Designing an antibody Fv against a putative quinol monooxygenase

The target is a putative quinol monooxygenase from Mangrovibacterium.

Target sequence: MINVIATFAVLKEQTDCFLELAEELVNETVKEAGCIEYELIRDQDSRSVFIMVEKWESKEHLDSHSNSDHFRRIIPQISKLVEQEITVRVCNKVF

Starting design: VH: DVQLQESGPSLVKPSQTLSLTCSVTGDSGTSNYWSWIRKFPGNRLEYMGYVIFGSIIYYNPSLKSRISITRDTSKNQYYLDLNSVTTEDTATYYCANFLLKYWGQGTLVTVSA VL: DIVLTQSPATLSVTPGNSVSLSCRASQSVDDFLHWYQQKSHESPRLLIKYASRRDSGIPSRFSGSGSGTDFTLSINSVETEDFGMYFCQQLSVDHNTFGGGTKLEIK

Folding the sequences together gives this model.
């Protein structure tokens, strides 16, 4: 089981565009085999900061996600809407 | 603090393949967003393409038949291959991140018989 | 392709004076336009992102304005370290493009 945290520091003027793209990404990703969780949450204080909280059955499922048509189409578009590159942490559950 | 460094030959003969490596070091949350850019004599910049997560690839249409951008999945290295070069491919080649904030120092490649 | 036309090609200025550099896009790029400085033997340096946002550590004498198709980089009270090439770059579509550059040189 693989946990992933992806952080998006979105340009304030681009938040609506980001949310449209992120919603499409979530809707397609939850259909993927091995996708256990794929949820976008927002920092309460830094309103332009968003976090994708992900859980995948295996490394192979996460790799398949990274090669999916929706990932490959949407991620370059989202990557233009952030002040810095998307940060990704691949984690193991401790408890 | 991301650091990028280009490496490869400084002289390539016409019709050969130009091959360059971008080595990435430093602390970054993601090392998955890389671009290649070149600067011709006369100061014209050309965006060549990018790779994201090693699998999302874009090539400048003017180069699409000749260019390949790849990643070594076991290393923080990205590769540029440009086939069938001519003297018009003489340029300084840069690797950079996707948003073009972090740039390598550049490497001059001369294509000459 | 989106063509970026920078003018003038060369701008001569006495240090202490102010200048404006123009970048015109062949179609709207909204705010997706960056400005770079490149001095001799150096890599490009990001100055202004998204038309008007100075990057971290860029002196306040640099400012950007415009949206859509017409963009301006302004340098108030040019200093000797400011001479070099200036490029605009659009990222509104996958095929990123650069302007032809403006050379800022001492008068």
């Amino acid at each position: 089981m693989i946990n992933v945290i992806a952080t998006f520091a979105v340009l304030k003027e681009q938040t609506d565009c980001f949310l449209e793209l992120a919603e499409e990404l979530v809707n397609e990703t939850v259909k993927e085999a091995g996708c256990i969780e794929y949820e976008l949450i927002r920092d309460q204080d830094s309103r332009s900061v968003f976090i994708m909280v992900e859980k995948w059955e295996s490394k192979e499922h996460l790799d398949s996600h990274s090669n999916s048509d929706h990932f490959r189409r949407i991620i370059p578009q989202i990557s233009k809407l952030v002040e810095q590159e998307i940060t990704v942490r691949v984690c193991n559950k401790v408890f | 603090d991301v650091q990028l460094q280009e490496s490869g030959p400084s002289l390539v003969k016409p019709s050969q393949t130009l091959s360059l490596t971008c080595s990435v070091t430093g602390d970054s949350g993601t090392s998955n967003y890389w671009s290649w850019i070149r600067k011709f004599p006369g100061n014209r910049l050309e965006y060549m393409g990018y790779v994201i997560f090693g699998s999302i690839i874009y090539y400048n249409p003017s180069l699409k038949s000749r260019i390949s951008i790849t990643r070594d999945t076991s290393k923080n290295q990205y590769y540029l291959d440009l086939n069938s070069v001519t003297t018009e491919d003489t340029a300084t080649y840069y690797c950079a991140n996707f948003l073009l904030k972090y740039w390598g120092q550049g490497t001059l490649v001369t294509v000459s018989a | 392709d989106i063509v970026l036309t920078q003018s003038p090609a060369t701008l001569s200025v006495t240090p202490g004076n102010s200048v404006s550099l123009s970048c015109r896009a062949s179609q709207s790029v909204d705010d997706f336009l960056h400005w770079y400085q490149q001095k001799s033997h150096e890599s490009p340096r990001l100055l202004i992102k998204y038309a008007s946002r100075r990057d971290s550590g860029i002196p306040s004498r640099f400012s950007g304005s415009g949206s859509g198709t017409d963009f301006t980089l302004s340098i108030n009270s040019v200093e000797t370290e400011d001479f070099g090439m200036y490029f605009c770059q659009q990222l509104s579509v996958d095929h990123n493009t650069f302007g032809g550059g403006t050379k800022l040189e001492i008068k």

All structures and binding outcomes here are computer predictions, not measurements. Each chain is numbered sequentially, with H: and L: marking the binder's heavy and light chains and target residues left unprefixed.

H:Phe53 rests against Phe71, Ile75 and Val88, H:Phe98 contacts Ser79, Lys80 and Glu85, and the L:Val93 backbone hydrogen-bonds to Lys80. Does swapping H:phenylalanine 53 to isoleucine, H:phenylalanine 98 to glutamate and L:valine 93 to aspartate make a poorer binder? Yes, predicted binding is far poorer, so the start remains the working design. No reliable complex emerges, perhaps because the added acids repel Glu85.

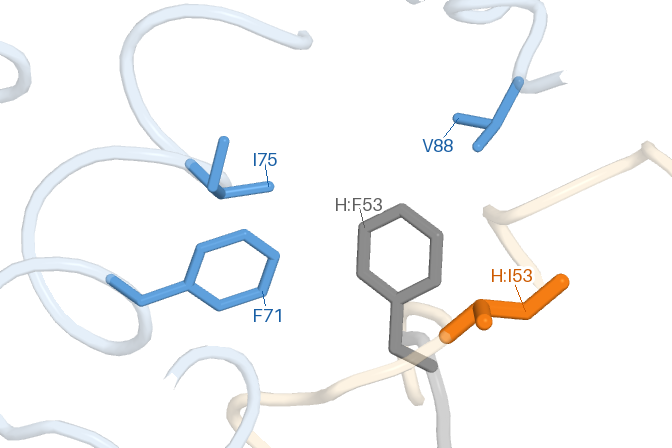
H:phenylalanine 53 (gray) to isoleucine (orange), overlaid on the earlier pose, with target Phe71, Ile75 and Val88 (blue). Each close-up shows one of several predicted models, with close polar atoms joined by dashes; the text follows the consensus of the predictions, so the two can differ.

H:Ile56 lies against Phe71, Arg72, Ile75 and Pro76, while L:Leu91 grazes Lys80. Do H:phenylalanine 53 to methionine, H:isoleucine 56 to methionine and L:leucine 91 to methionine improve binding? No, predicted binding falls sharply, with no dependable placement. Flexible methionines may fit this helical surface poorly.

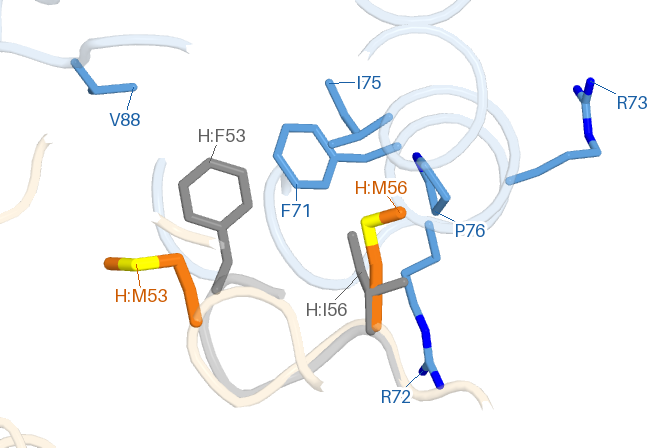
Methionines at H:53 and H:56, overlaid near Phe71, Arg72, Ile75 and Pro76.

H:Tyr58 has no lasting target contact. Should H:phenylalanine 53 to leucine, H:tyrosine 58 to valine and L:leucine 91 to asparagine keep, gain or lose binding? A large gain is predicted, and this candidate becomes the working design. H:Leu53 keeps Phe71 and Ile75 and trades Val88 for Ile86. H:Phe98 gains Val82 and Gln84, and the H:Asn32 backbone bonds to Glu85, though H:Asn97 loses its bond there. Leucine may seat better on the hydrophobic patch, but no swap is isolated.

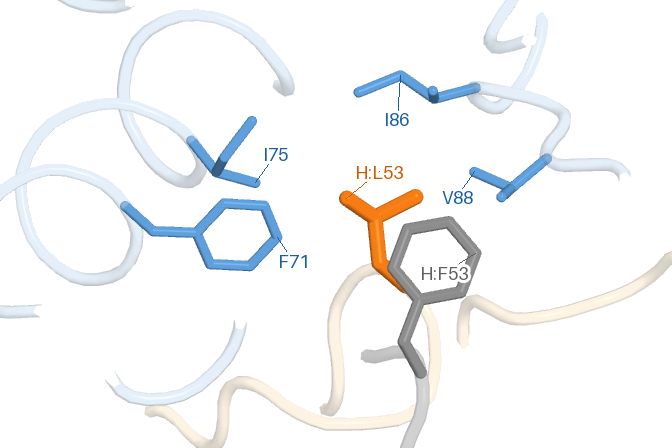
H:phenylalanine 53 to leucine in the new pose, with Phe71, Ile75, Ile86 and Val88.

H:Asn32 holds Glu85 through its backbone, while H:Trp34 and H:Ile57 lack steady contacts. Is a candidate with H:asparagine 32 to arginine, H:tryptophan 34 to valine and H:isoleucine 57 to threonine a poorer binder? No, it is predicted to be better, and all three carry forward. H:Arg32 keeps the bond and H:Thr57 brushes Arg72. The H:Ser55 backbone bonds to Arg72 and H:Val58 meets Pro76, while H:Leu53 leaves Ile75, suggesting that the loops settle differently.

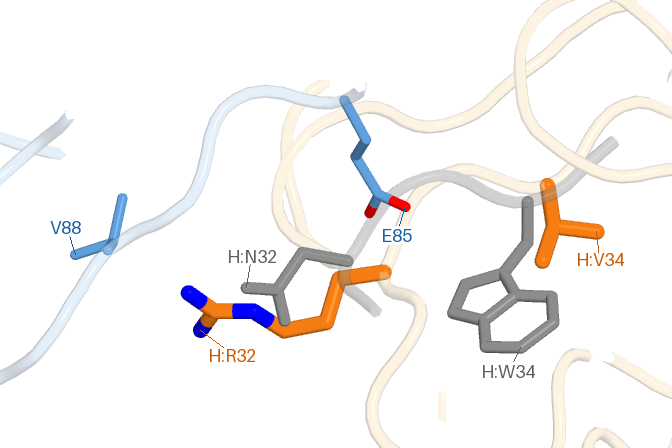
Arginine at H:32 and valine at H:34, with Glu85 and Val88.

H:Phe98 now lies along the target loop from Val82 to Glu85, and L:Asn91 skims Lys80. Do H:phenylalanine 98 to isoleucine and L:asparagine 91 to arginine strengthen binding? No, computed binding is far worse, without a trustworthy pose. Isoleucine may lack the ring's broad surface, and arginine may repel Lys80.

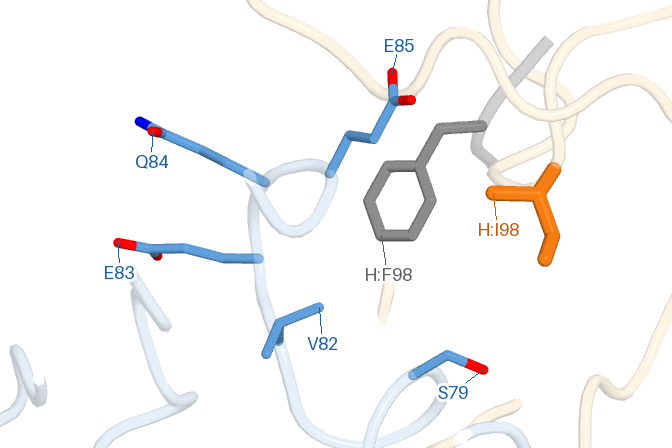
Isoleucine at H:98, overlaid near Ser79 and Val82 to Glu85.

L:Tyr50 touches Leu11 and hydrogen-bonds to the Val82 backbone. What should H:phenylalanine 98 to leucine with L:tyrosine 50 to asparagine do to binding? A large loss is expected. No convincing complex forms, plausibly because two rings that hold the same loop disappear together.

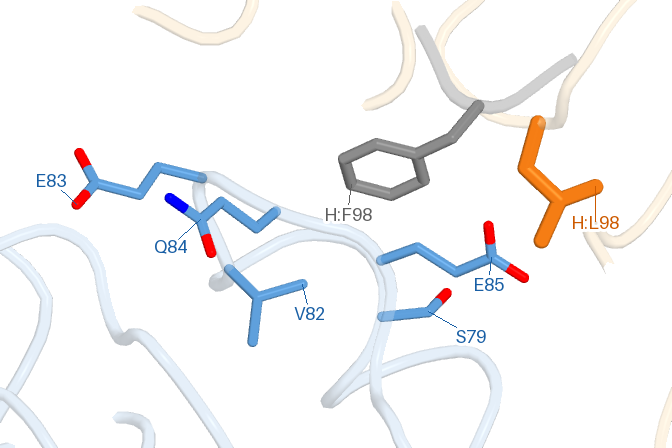
Leucine at H:98, overlaid near Ser79 and Val82 to Glu85.

L:Asp31 grazes Gln14, and L:Phe32 sits against Gln14, Lys80 and Leu81. Do L:aspartate 31 to asparagine and L:phenylalanine 32 to methionine make a poorer binder? No, predicted binding improves, and both join the working design. L:Asn31 hydrogen-bonds to Glu13, and L:Met32 rests on Leu11 and Gln14. A neutral amide probably suits acidic Glu13 better than aspartate does, though either swap could contribute.

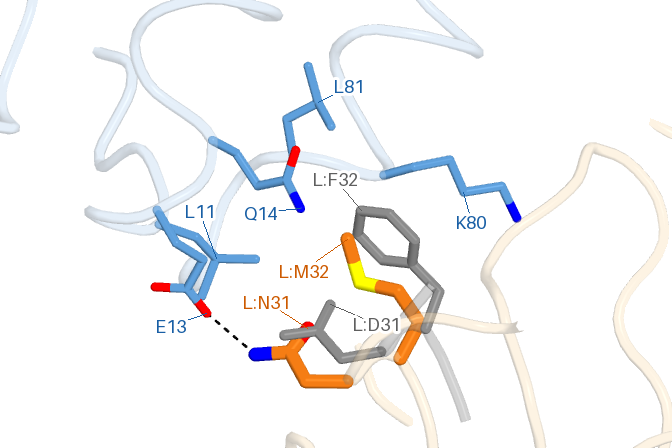
Asparagine at L:31 and methionine at L:32, with Leu11, Glu13, Gln14, Lys80 and Leu81.

H:Tyr33 presses against Glu85 and bonds to it through the backbone, sharing that loop with H:Phe98, while H:Tyr50 hydrogen-bonds to Lys80. Do H:tyrosine 33 to valine, H:tyrosine 50 to proline and H:phenylalanine 98 to alanine help? No, modelled binding drops steeply, and the pose is uncertain. Removing three rings probably strips away too much contact surface.

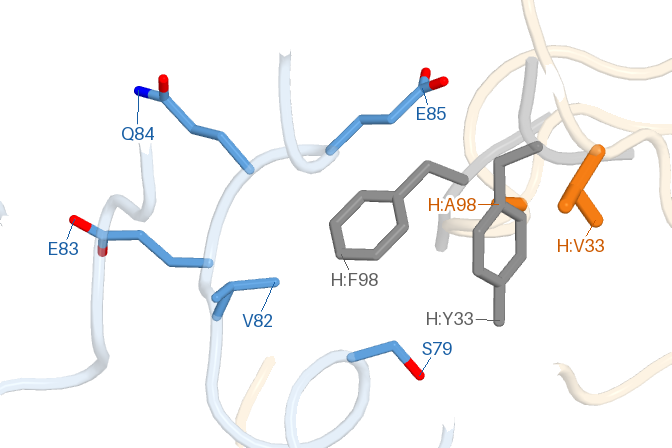
Valine at H:33 and alanine at H:98, overlaid near Ser79 and Val82 to Glu85.

L:Tyr50 contacts Leu11, Val82 and Glu83, and L:Arg53 forms a salt bridge with Glu83. Should L:tyrosine 50 to asparagine and L:arginine 53 to glutamine keep, gain or lose binding? A loss is predicted. L:Asn50 scarcely reaches Leu11, L:Gln53 has no steady partner, and L:Asn31 releases Glu13. The amides seem unable to replace a ring and a positive charge.

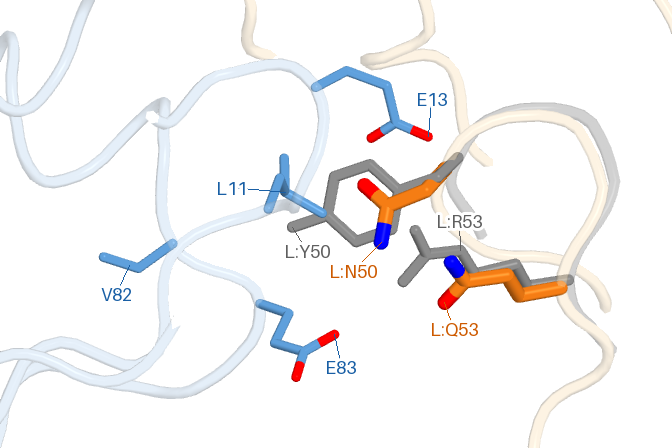
Asparagine at L:50 and glutamine at L:53, with Leu11, Glu13, Val82 and Glu83.

H:Tyr33 lies on Glu85, and the L:Asp94 backbone bonds to Lys80. Is a candidate with H:tyrosine 33 to leucine and L:aspartate 94 to asparagine a poorer binder? Yes, it is predicted to be poorer. Both backbone bonds survive, but H:Leu33 no longer packs against Glu85, and H:Ile52 leaves Ser79. Lost packing or lost negative charge near Lys80 could be responsible.

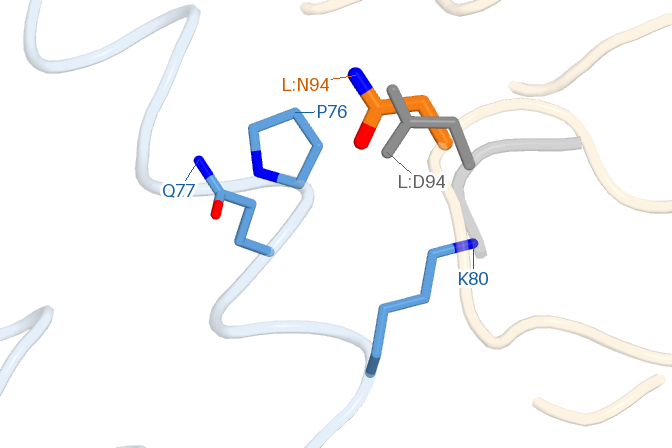
L:aspartate 94 to asparagine, with Pro76, Gln77 and Lys80.

H:Tyr50 bonds to Lys80, H:Ile52 covers Pro76 and Ser79, and H:Val58 brushes Pro76. Do H:tyrosine 50 to asparagine, H:isoleucine 52 to valine and H:valine 58 to isoleucine raise binding? No, computed binding falls. H:Asn50 and L:Asn96 lose their hold on Lys80, and H:Val52 only skims the helix. Closer packing of H:Ile58 on Pro76 apparently cannot compensate.

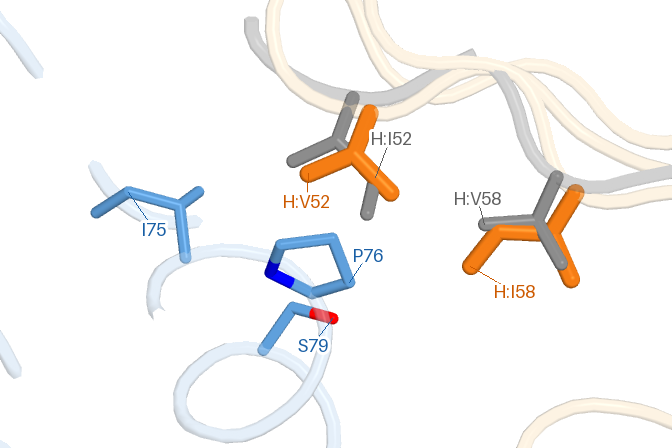
Valine at H:52 and isoleucine at H:58, with Ile75, Pro76 and Ser79.

H:Arg32 and H:Tyr33 hold Glu85, and H:Tyr50 holds Lys80. How should binding respond to H:arginine 32 to serine, H:tyrosine 33 to tryptophan and H:tyrosine 50 to serine? A large loss is expected. H:Ser32 adds a bond to Glu85, and H:Trp33 reaches Ser79. Lys80 gains a salt bridge with L:Asp94 but loses its bonds to H:50 and L:Val93, which may matter more.

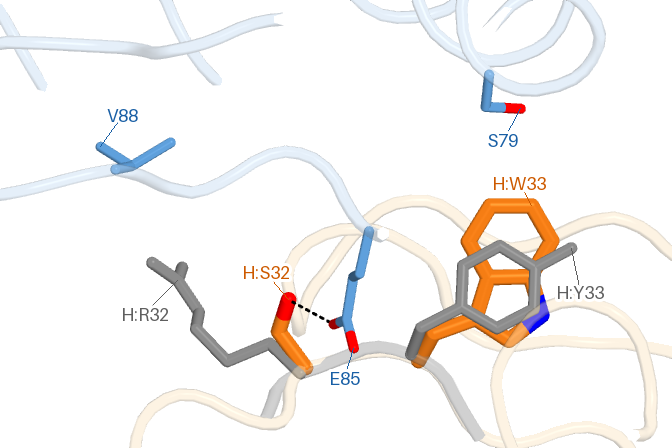
Serine at H:32 and tryptophan at H:33, with Ser79, Glu85 and Val88.

H:Ser31 grazes Glu85, H:Phe98 lines the target loop, and L:Arg53 pairs with Glu83. Do H:serine 31 to lysine, H:phenylalanine 98 to leucine and L:arginine 53 to alanine make a poorer binder? Yes, far poorer in the prediction. H:Lys31 engages Glu85, but the binder shifts, H:Leu98 rests only on Ser79, and the salt bridge disappears along with earlier bonds to Glu85 and Lys80. The ring and the arginine may help keep the binder aligned.

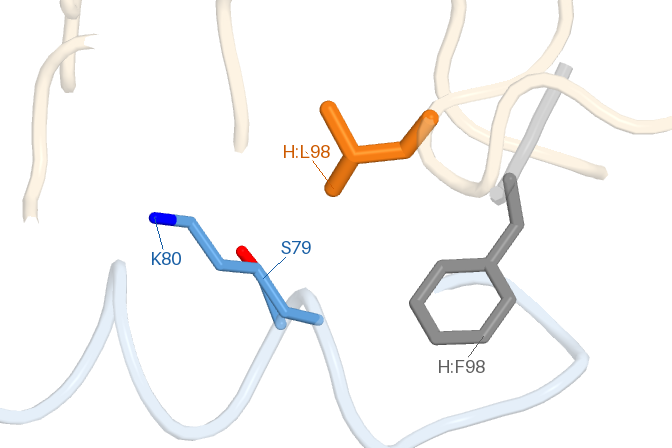
H:phenylalanine 98 to leucine in the new pose, with Ser79 and Lys80.

The H:Arg32 backbone bonds to Glu85, while L:Tyr50 spans Leu11, Val82 and Glu83. Do H:arginine 32 to valine and L:tyrosine 50 to glutamate improve binding? No, predicted binding is far worse. H:Val32 hardly meets Glu85. L:Glu50 keeps Leu11 but sits near Glu13, which loses its bond to L:Asn31, so repulsion between the acids probably contributes.

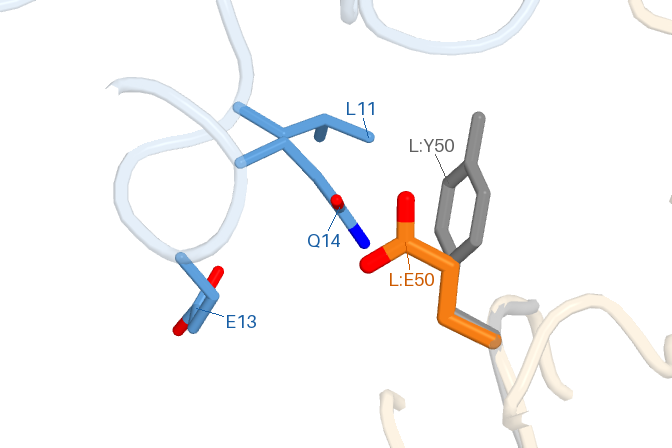
L:tyrosine 50 to glutamate in the new pose, with Leu11, Glu13 and Gln14.

H:Ser31 brushes Glu85, H:Tyr50 bonds to Lys80, and the H:Ser55 backbone bonds to Arg72. Should H:serine 31 to leucine, H:tyrosine 50 to glutamine and H:serine 55 to glutamine keep, gain or lose binding? A large loss is predicted. H:Leu31 adds little, H:Gln50 misses Lys80, H:Gln55 trades Arg72 for Ser66, and H:Tyr33 loses its Glu85 bond. The missing hydrogen bonds likely outweigh the new packing.

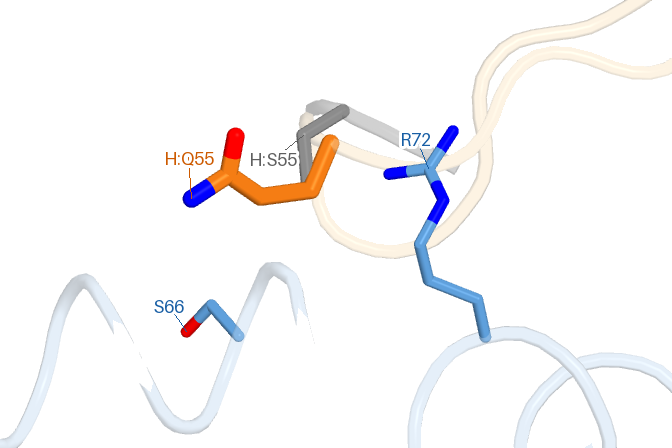
H:serine 55 to glutamine, with Ser66 and Arg72.

H:Ile56 sits on the helix around Ile75, L:Arg53 pairs with Glu83, and the L:Asp94 backbone holds Lys80. Do H:isoleucine 56 to threonine, L:arginine 53 to leucine and L:aspartate 94 to glutamine make a poorer binder? Yes, modelled binding is far poorer, with no reliable arrangement. Hydrophobic packing and charge pairing probably suffer together.

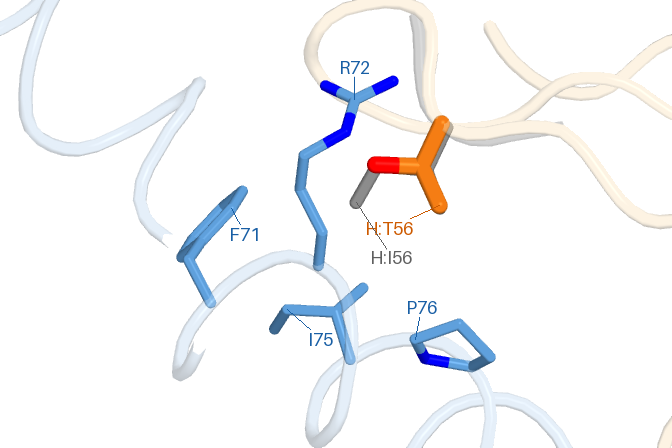
Threonine at H:56, overlaid near Phe71, Arg72, Ile75 and Pro76.

The best design, predicted with a confident interface to bind far better than the start, carries H:Arg32, H:Val34, H:Leu53, H:Thr57, H:Val58, L:Asn31, L:Met32 and L:Asn91.

Final design: VH: DVQLQESGPSLVKPSQTLSLTCSVTGDSGTSRYVSWIRKFPGNRLEYMGYVILGSITVYNPSLKSRISITRDTSKNQYYLDLNSVTTEDTATYYCANFLLKYWGQGTLVTVSA VL: DIVLTQSPATLSVTPGNSVSLSCRASQSVDNMLHWYQQKSHESPRLLIKYASRRDSGIPSRFSGSGSGTDFTLSINSVETEDFGMYFCQQNSVDHNTFGGGTKLEIK

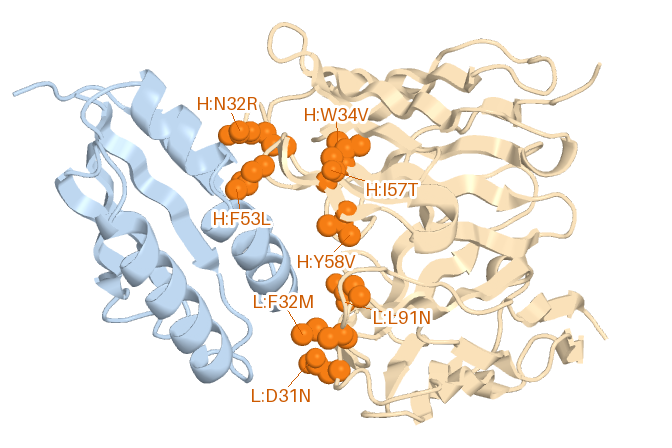
The final complex, with the target pale blue, the binder pale orange and changed side chains as orange spheres.

Because every candidate combines swaps, the needs of single positions are inferred. Along the target loop from Val82 to Glu85, the predictions favor phenylalanine at H:98, tyrosines at H:33 and L:50, and a positive charge at L:53 facing Glu83. On the helix, they favor aliphatic side chains, namely H:Ile52, H:Leu53 and H:Ile56, with small H:Ser55 beside Arg72. Lys80 is best served by hydrogen bonds from H:Tyr50, L:Asn96 and the backbones of L:Val93 and L:Asp94, and the stretch from Leu11 to Gln14 by neutral L:Asn31 and L:Met32. The predictions argue against replacing those four rings with smaller side chains, placing acids near Glu13, or giving up the Glu83 salt bridge.